The starting design was a 93-residue minibinder against small nuclear ribonucleoprotein Sm D2 from seed plants, and it met the target with two helices and a loop. All structures and binding effects described here came from computation, not experiment.

Target: MSRPMEEDAPSKNEEEEFNTGPLSVLMMSVKNNTHVLINCRNNRKLLGRVRAFDRHCNMVLENVREMWTEPGKTGKGKKKAQPVNKDRFISKMFLRGDSVIIVLRNPK

Starting design: GLSVEEKKAFLRSMLKSIIKLYREAEEKNGPIPKMLIRGIINFFLVLANGDDDEDDDEIIIRDENGEYVMTKKEFKKLYKSDPEIKELIKELQ

The binder's second helix lay across the target, with I32, P33 and L36 against target F18, I40 over target A52, F53, D54 and N58, and F43 against target V60 and K92. Binder I40, F43 and F44 gathered around target F94, as did M14 and I18 from the first helix. The binder's loop, from I60 to E64, ran beside target K92 to S99 and made backbone hydrogen bonds there. Each variant below was made from, and compared with, the best design up to that point, the incumbent.

## Variant 1: I40R/E64Q

Together, I40R/E64Q were predicted to diminish binding greatly. Binder I40 had been nestled among target A52, F53, D54, N58 and F94, while binder E64 lay close to the like-charged target D98. The variant could not be placed reliably, so its new contacts were unknown. A long, charged arginine in a largely nonpolar site was the likelier culprit, but the pair did not separate the two swaps.

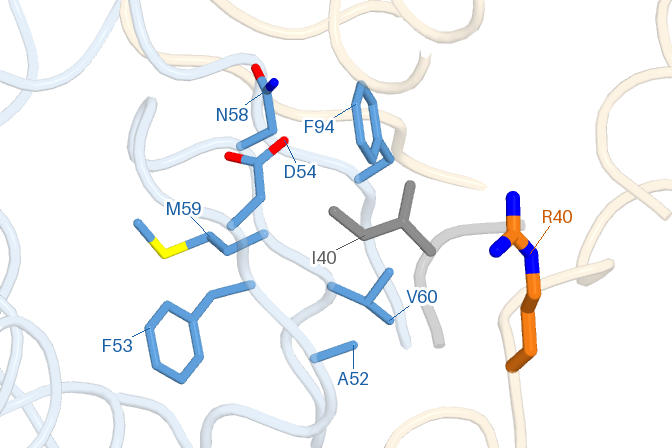
I40R, with the variant laid onto the earlier pose near target A52, F53, D54 and F94, showing the old side chain in gray, the new one in orange and target residues in blue. The close-ups each come from a single predicted structure, whose polar contacts are dashed; the description keeps to bonds found in a majority of the models.

## Variant 2: L21H/D63Q

The swaps L21H/D63Q were predicted to diminish binding. Binder L21 had rested against target H56, and binder D63 had contacted target R96 and made a hydrogen bond, involving backbone, to target S99. No trustworthy arrangement emerged for the variant, so the loss could not be assigned to either swap. The starting design remained the incumbent.

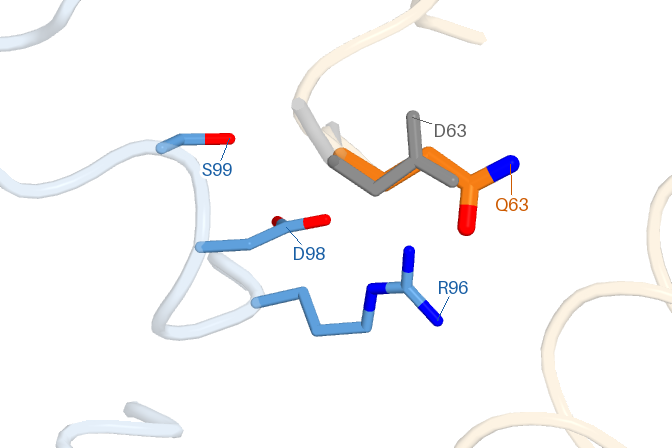
D63Q beside target R96, D98 and S99.

## Variant 3: G30A

G30A was predicted to boost binding greatly, and this variant became the incumbent. The position lay in the loop leading into the binder's second helix, and glycine and alanine alike only grazed target E14. Elsewhere, binder I40 gained a contact with target V60, while others dropped out, including the backbone hydrogen bond from binder I60 to target K92.

These contacts did not explain so large a gain. Alanine allows fewer backbone conformations than glycine, so it may have steadied the approach to the helix.

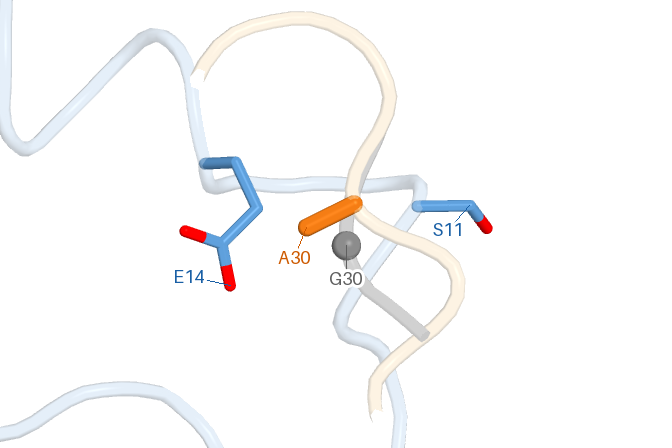
G30A near target S11 and E14.

## Variant 4: F43L

With F43L, predicted binding diminished sharply. The phenylalanine, on the second helix, had spanned target V60, K92, M93 and F94, whereas the leucine variant had no dependable placement. Leucine is also hydrophobic, which suggested that this stretch of the target's sheet needed the reach or flat face of the ring as well. F43 stayed.

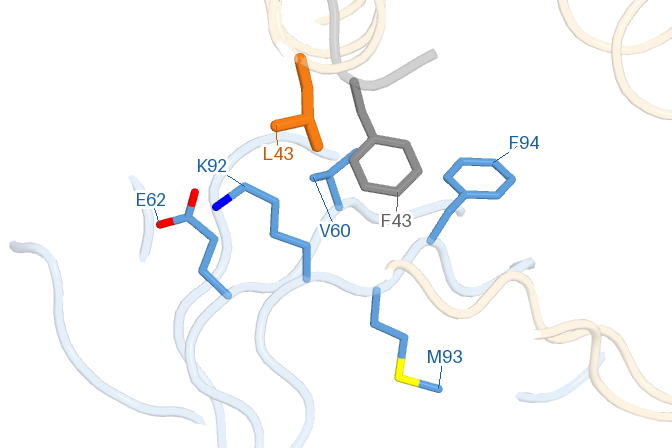
F43L among target V60, K92, M93 and F94.

## Variant 5: M14L/E67A

The combination M14L/E67A was predicted to boost binding, and both swaps were carried forward. On the binder's first helix, leucine sat against target F94 just as methionine had. In the loop, binder E67 had no lasting target contact in the incumbent, and alanine only brushed target N42.

Leucine is less flexible than methionine and may have offered a similar nonpolar contact at a lower cost in motion. Removing a charge could also have mattered, and neither swap was tried alone.

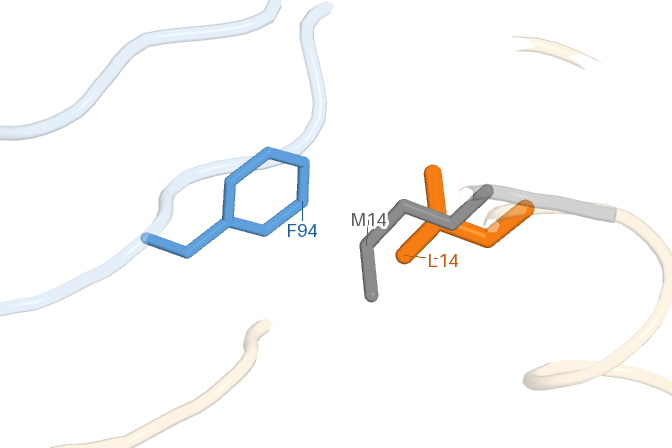
M14L next to target F94.

## Variant 6: P33W

P33W brought a predicted boost in binding and joined the incumbent. Near the start of the second helix, proline had contacted only target F18. Tryptophan kept that contact and extended to target E14, E17, L23, F53, D54 and R55, with a hydrogen bond to E17 and a backbone hydrogen bond to E14. Nearby, binder A30 settled against target E14, and binder P31 and I32 against target P10.

The large indole ring appeared to fill space between the target's helical region and its sheet, and it suited a mixed surface by pairing a nonpolar face with a hydrogen bond donor. That plausibly outweighed the loss of a salt bridge between binder E24 and target R55.

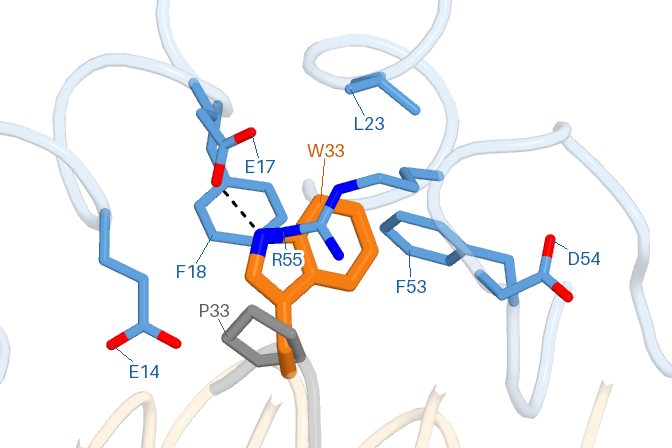
P33W with target E14, E17, F18, L23, F53, D54 and R55.

## Variant 7: F10Q

Predicted binding was essentially unchanged by F10Q, and the swap was not kept. The phenylalanine on the first helix had leaned on target R96, which glutamine hardly reached. An aromatic ring against arginine can be favorable, but this contact seemed to contribute little.

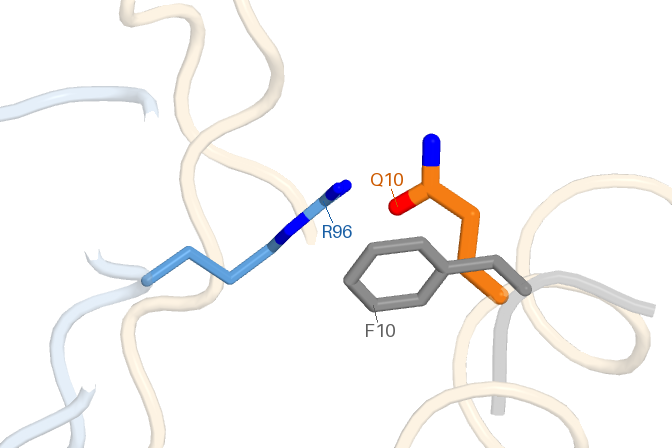
F10Q beside target R96.

## Variant 8: S17Y

S17Y was predicted to diminish binding. Serine on the first helix had scarcely met target H56, while tyrosine lay against it and formed a hydrogen bond. The binder's loop also shifted: I59 lost its contact with target I90, the backbone hydrogen bond with target F94 passed from I59 to I60, and E58 gained a salt bridge with target R88.

The local gains did not account for the outcome. Accommodating the bulky ring may have carried a cost elsewhere, and the incumbent kept its serine.

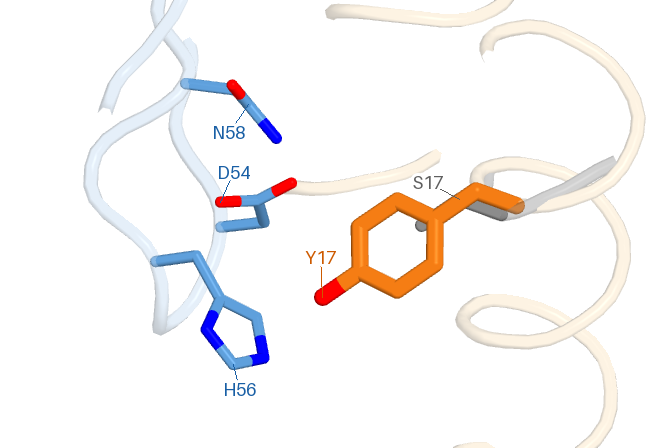
S17Y near target D54, H56 and N58.

## Variant 9: L21V/I59M

Making L21V/I59M left predicted binding about level, so the incumbent stood. Binder L21 had contacted target D54 and H56, which the shorter valine only skimmed. Binder I59 had lain against target I90 and M93 and shared a backbone hydrogen bond with target F94, whereas methionine made just a glancing contact with target K92. Neither original side chain appeared essential, although the pairing could have hidden opposing effects.

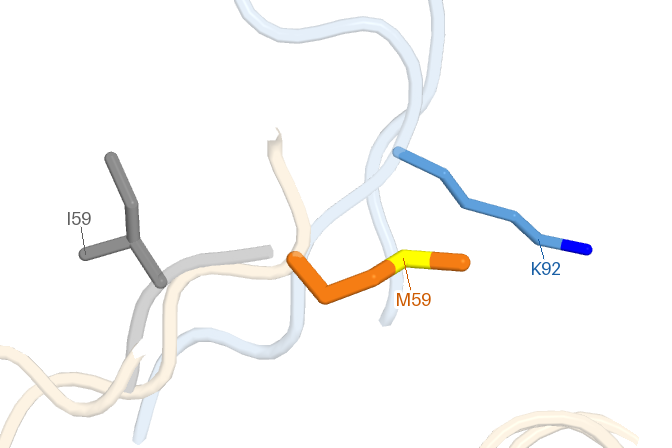
I59M near target K92, with the old binder laid onto the new pose.

## Variant 10: I40R

On its own, I40R was predicted to diminish binding severely. Isoleucine had again occupied the site formed by target A52, F53, D54, N58 and F94, and again no reliable complex was obtained with arginine. This supported the suspicion from variant 1, since the swap did the damage without E64Q. Even with the acidic target D54 nearby, the site probably could not house so long a side chain or offset the cost of burying its charge.

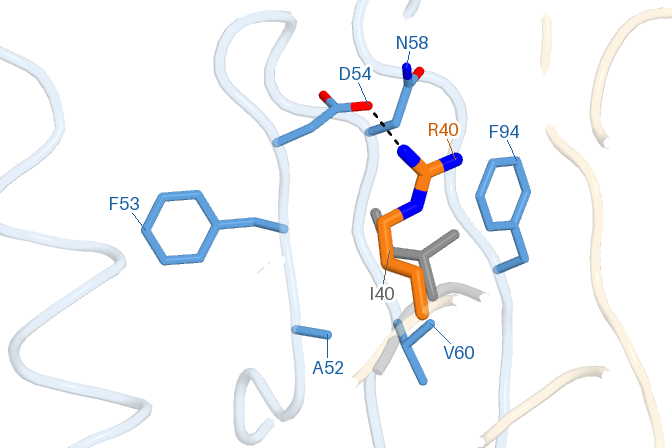
I40R among target A52, F53, D54, N58, V60 and F94.

## Variant 11: F44Q

The swap F44Q greatly diminished predicted binding. Binder F44, on the second helix, had pressed against target F94, and glutamine retained only a trace of that contact. Binder I40 also lost target N58, binder F43 lost target M93, and the loop rearranged so that binder I60 took over target I90 from I59.

A polar amide was presumably a poor substitute in the nonpolar cluster around target F94. Although F44 had just that partner on the target, it may also have helped hold its neighbors in place.

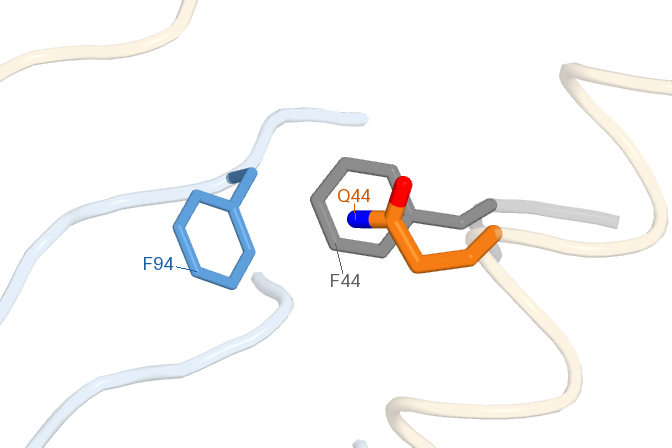
F44Q next to target F94.

## Variant 12: I40V

I40V made no appreciable difference to predicted binding and was not adopted. Valine held on to target A52, F53 and F94 but gave up D54 and N58, while binder I37 picked up target D54. Set beside the arginine result, this suggested that the nonpolar contacts were the important part of position 40, and that a slightly smaller branched side chain could supply them.

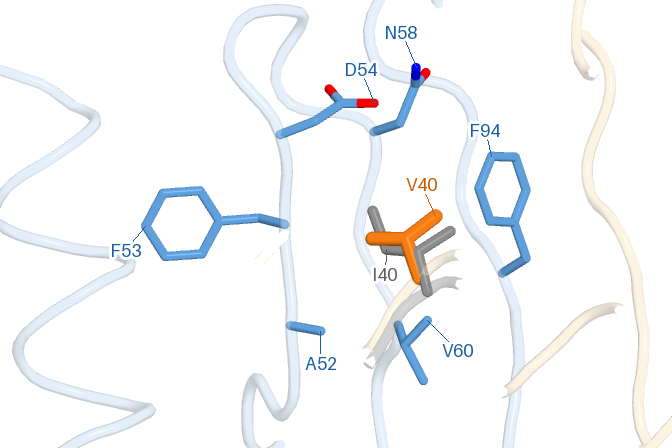
I40V with target A52, F53, D54, N58, V60 and F94.

## Variant 13: I60V

Binding was predicted to hold steady with I60V, and the incumbent was retained. Its isoleucine had contacted target F94. Valine instead lay against target M93 and L95 and formed backbone hydrogen bonds with target F94 and R96. Such bonds do not require a particular side chain, and the loop seemed able to lie along this strand in several comparable ways.

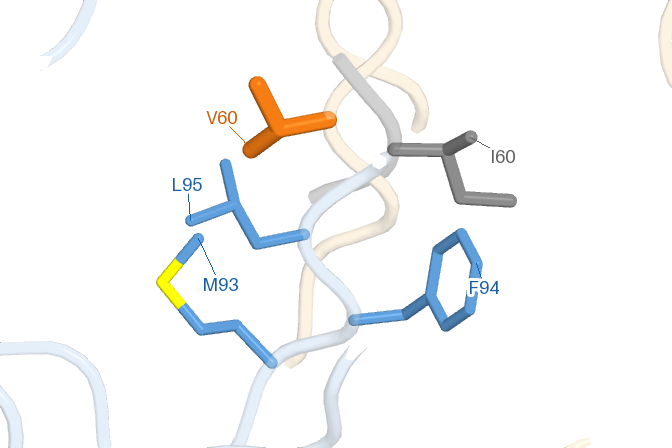
Binder I60V alongside target M93, F94 and L95.

## Variant 14: L21G/R62G

The double swap L21G/R62G was predicted to be roughly neutral for binding and was not carried forward. Glycine at binder position 21 lost the contacts with target D54 and H56, though binder I37 moved against D54. At position 62, the backbone hydrogen bond to target S99 survived removal of the arginine side chain.

With both valine and glycine tolerated at position 21 in paired swaps, simple loss of leucine looked an unlikely explanation for variant 2. Histidine itself or D63Q remained possible causes, as did the different background.

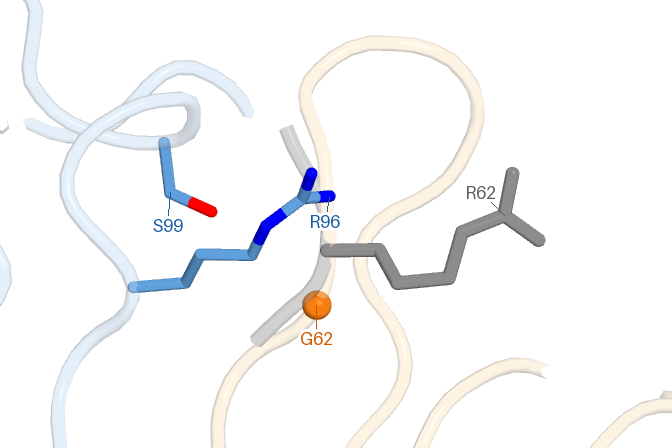
R62G near target R96 and S99.

## Variant 15: E58N

After E58N, predicted binding stayed much the same, and so the incumbent did not change. Both glutamate and asparagine at this loop position made only marginal contact with target K92. The negative charge apparently gained little from being near that lysine.

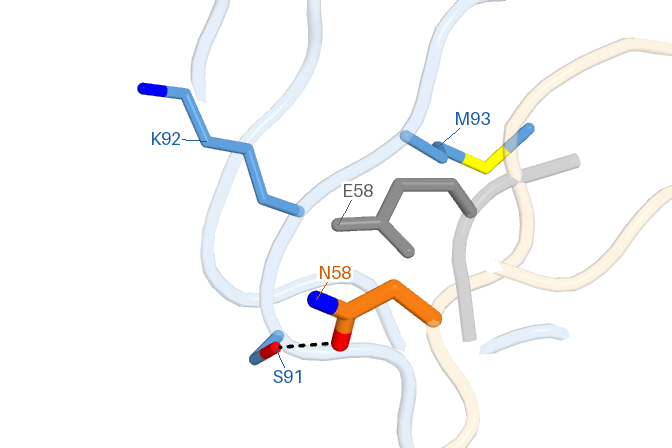
Binder E58N beside target S91, K92 and M93.

## Variant 16: I60W

I60W was predicted neither to boost nor to diminish binding noticeably. Where isoleucine had contacted target F94, tryptophan spread over target R44, L46, E66, I90, M93 and L95, with backbone hydrogen bonds to target F94 and R96. Binder E58 gained a salt bridge with target R88 and took over from binder I59 both the contact with target I90 and a backbone bond to F94. Binder I61 lost target L95.

The loop seemed to have traded one arrangement for another of similar worth, despite the broader footprint, and the swap was not kept.

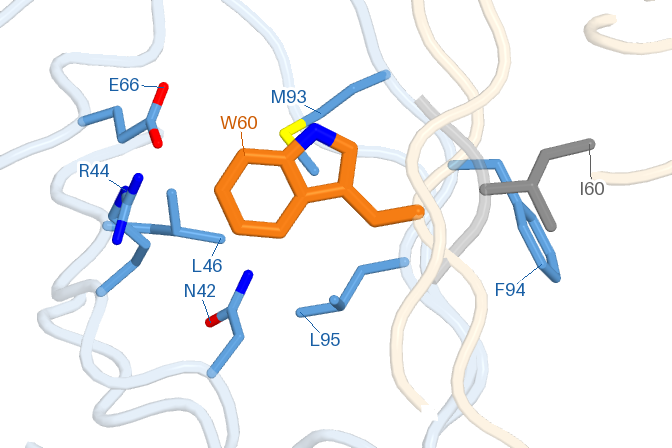
I60W among target R44, L46, E66, M93, F94 and L95.

## The resulting design

The best design overall was variant 6, which carried M14L/G30A/P33W/E67A. Together these swaps were predicted to boost binding greatly over the start, and the interface was modelled with confidence.

Final design: GLSVEEKKAFLRSLLKSIIKLYREAEEKNAPIWKMLIRGIINFFLVLANGDDDEDDDEIIIRDENGAYVMTKKEFKKLYKSDPEIKELIKELQ

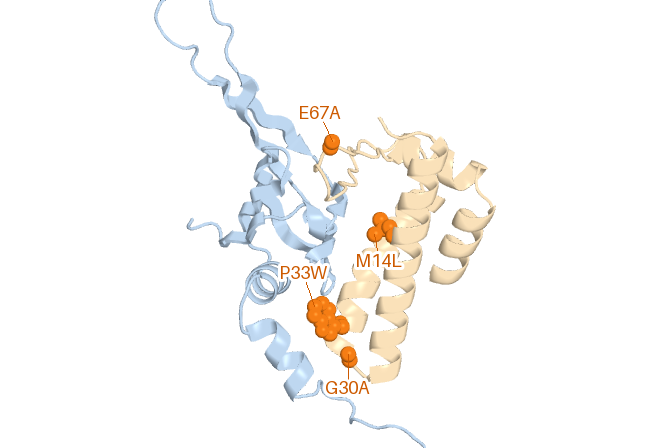
The whole final complex, with the target in pale blue, the binder in pale orange and the side chains that differ from the start as orange spheres.

The predictions favored a binder whose second helix carried the interface. That meant tryptophan at position 33 to reach target E17, F18, L23 and F53, a compact branched hydrophobe (isoleucine or valine) at 40, and phenylalanines at 43 and 44 around target F94. Binder I32 and L36 also contacted the target but were never varied. Alanine was strongly preferred to glycine at binder position 30, and L14 and A67 were favored as a pair.

The changes to avoid, by the same predictions, were arginine at 40, leucine at 43 and glutamine at 44, and less severely tyrosine at 17 and the L21H/D63Q pair. Binder position 10 and loop positions 58, 59, 60 and 62 tolerated the swaps tried, and added contacts along that loop brought no predicted gain. What this target appeared to want most was well-fitted nonpolar side chains across the surface running from its F18 through F53 to F94.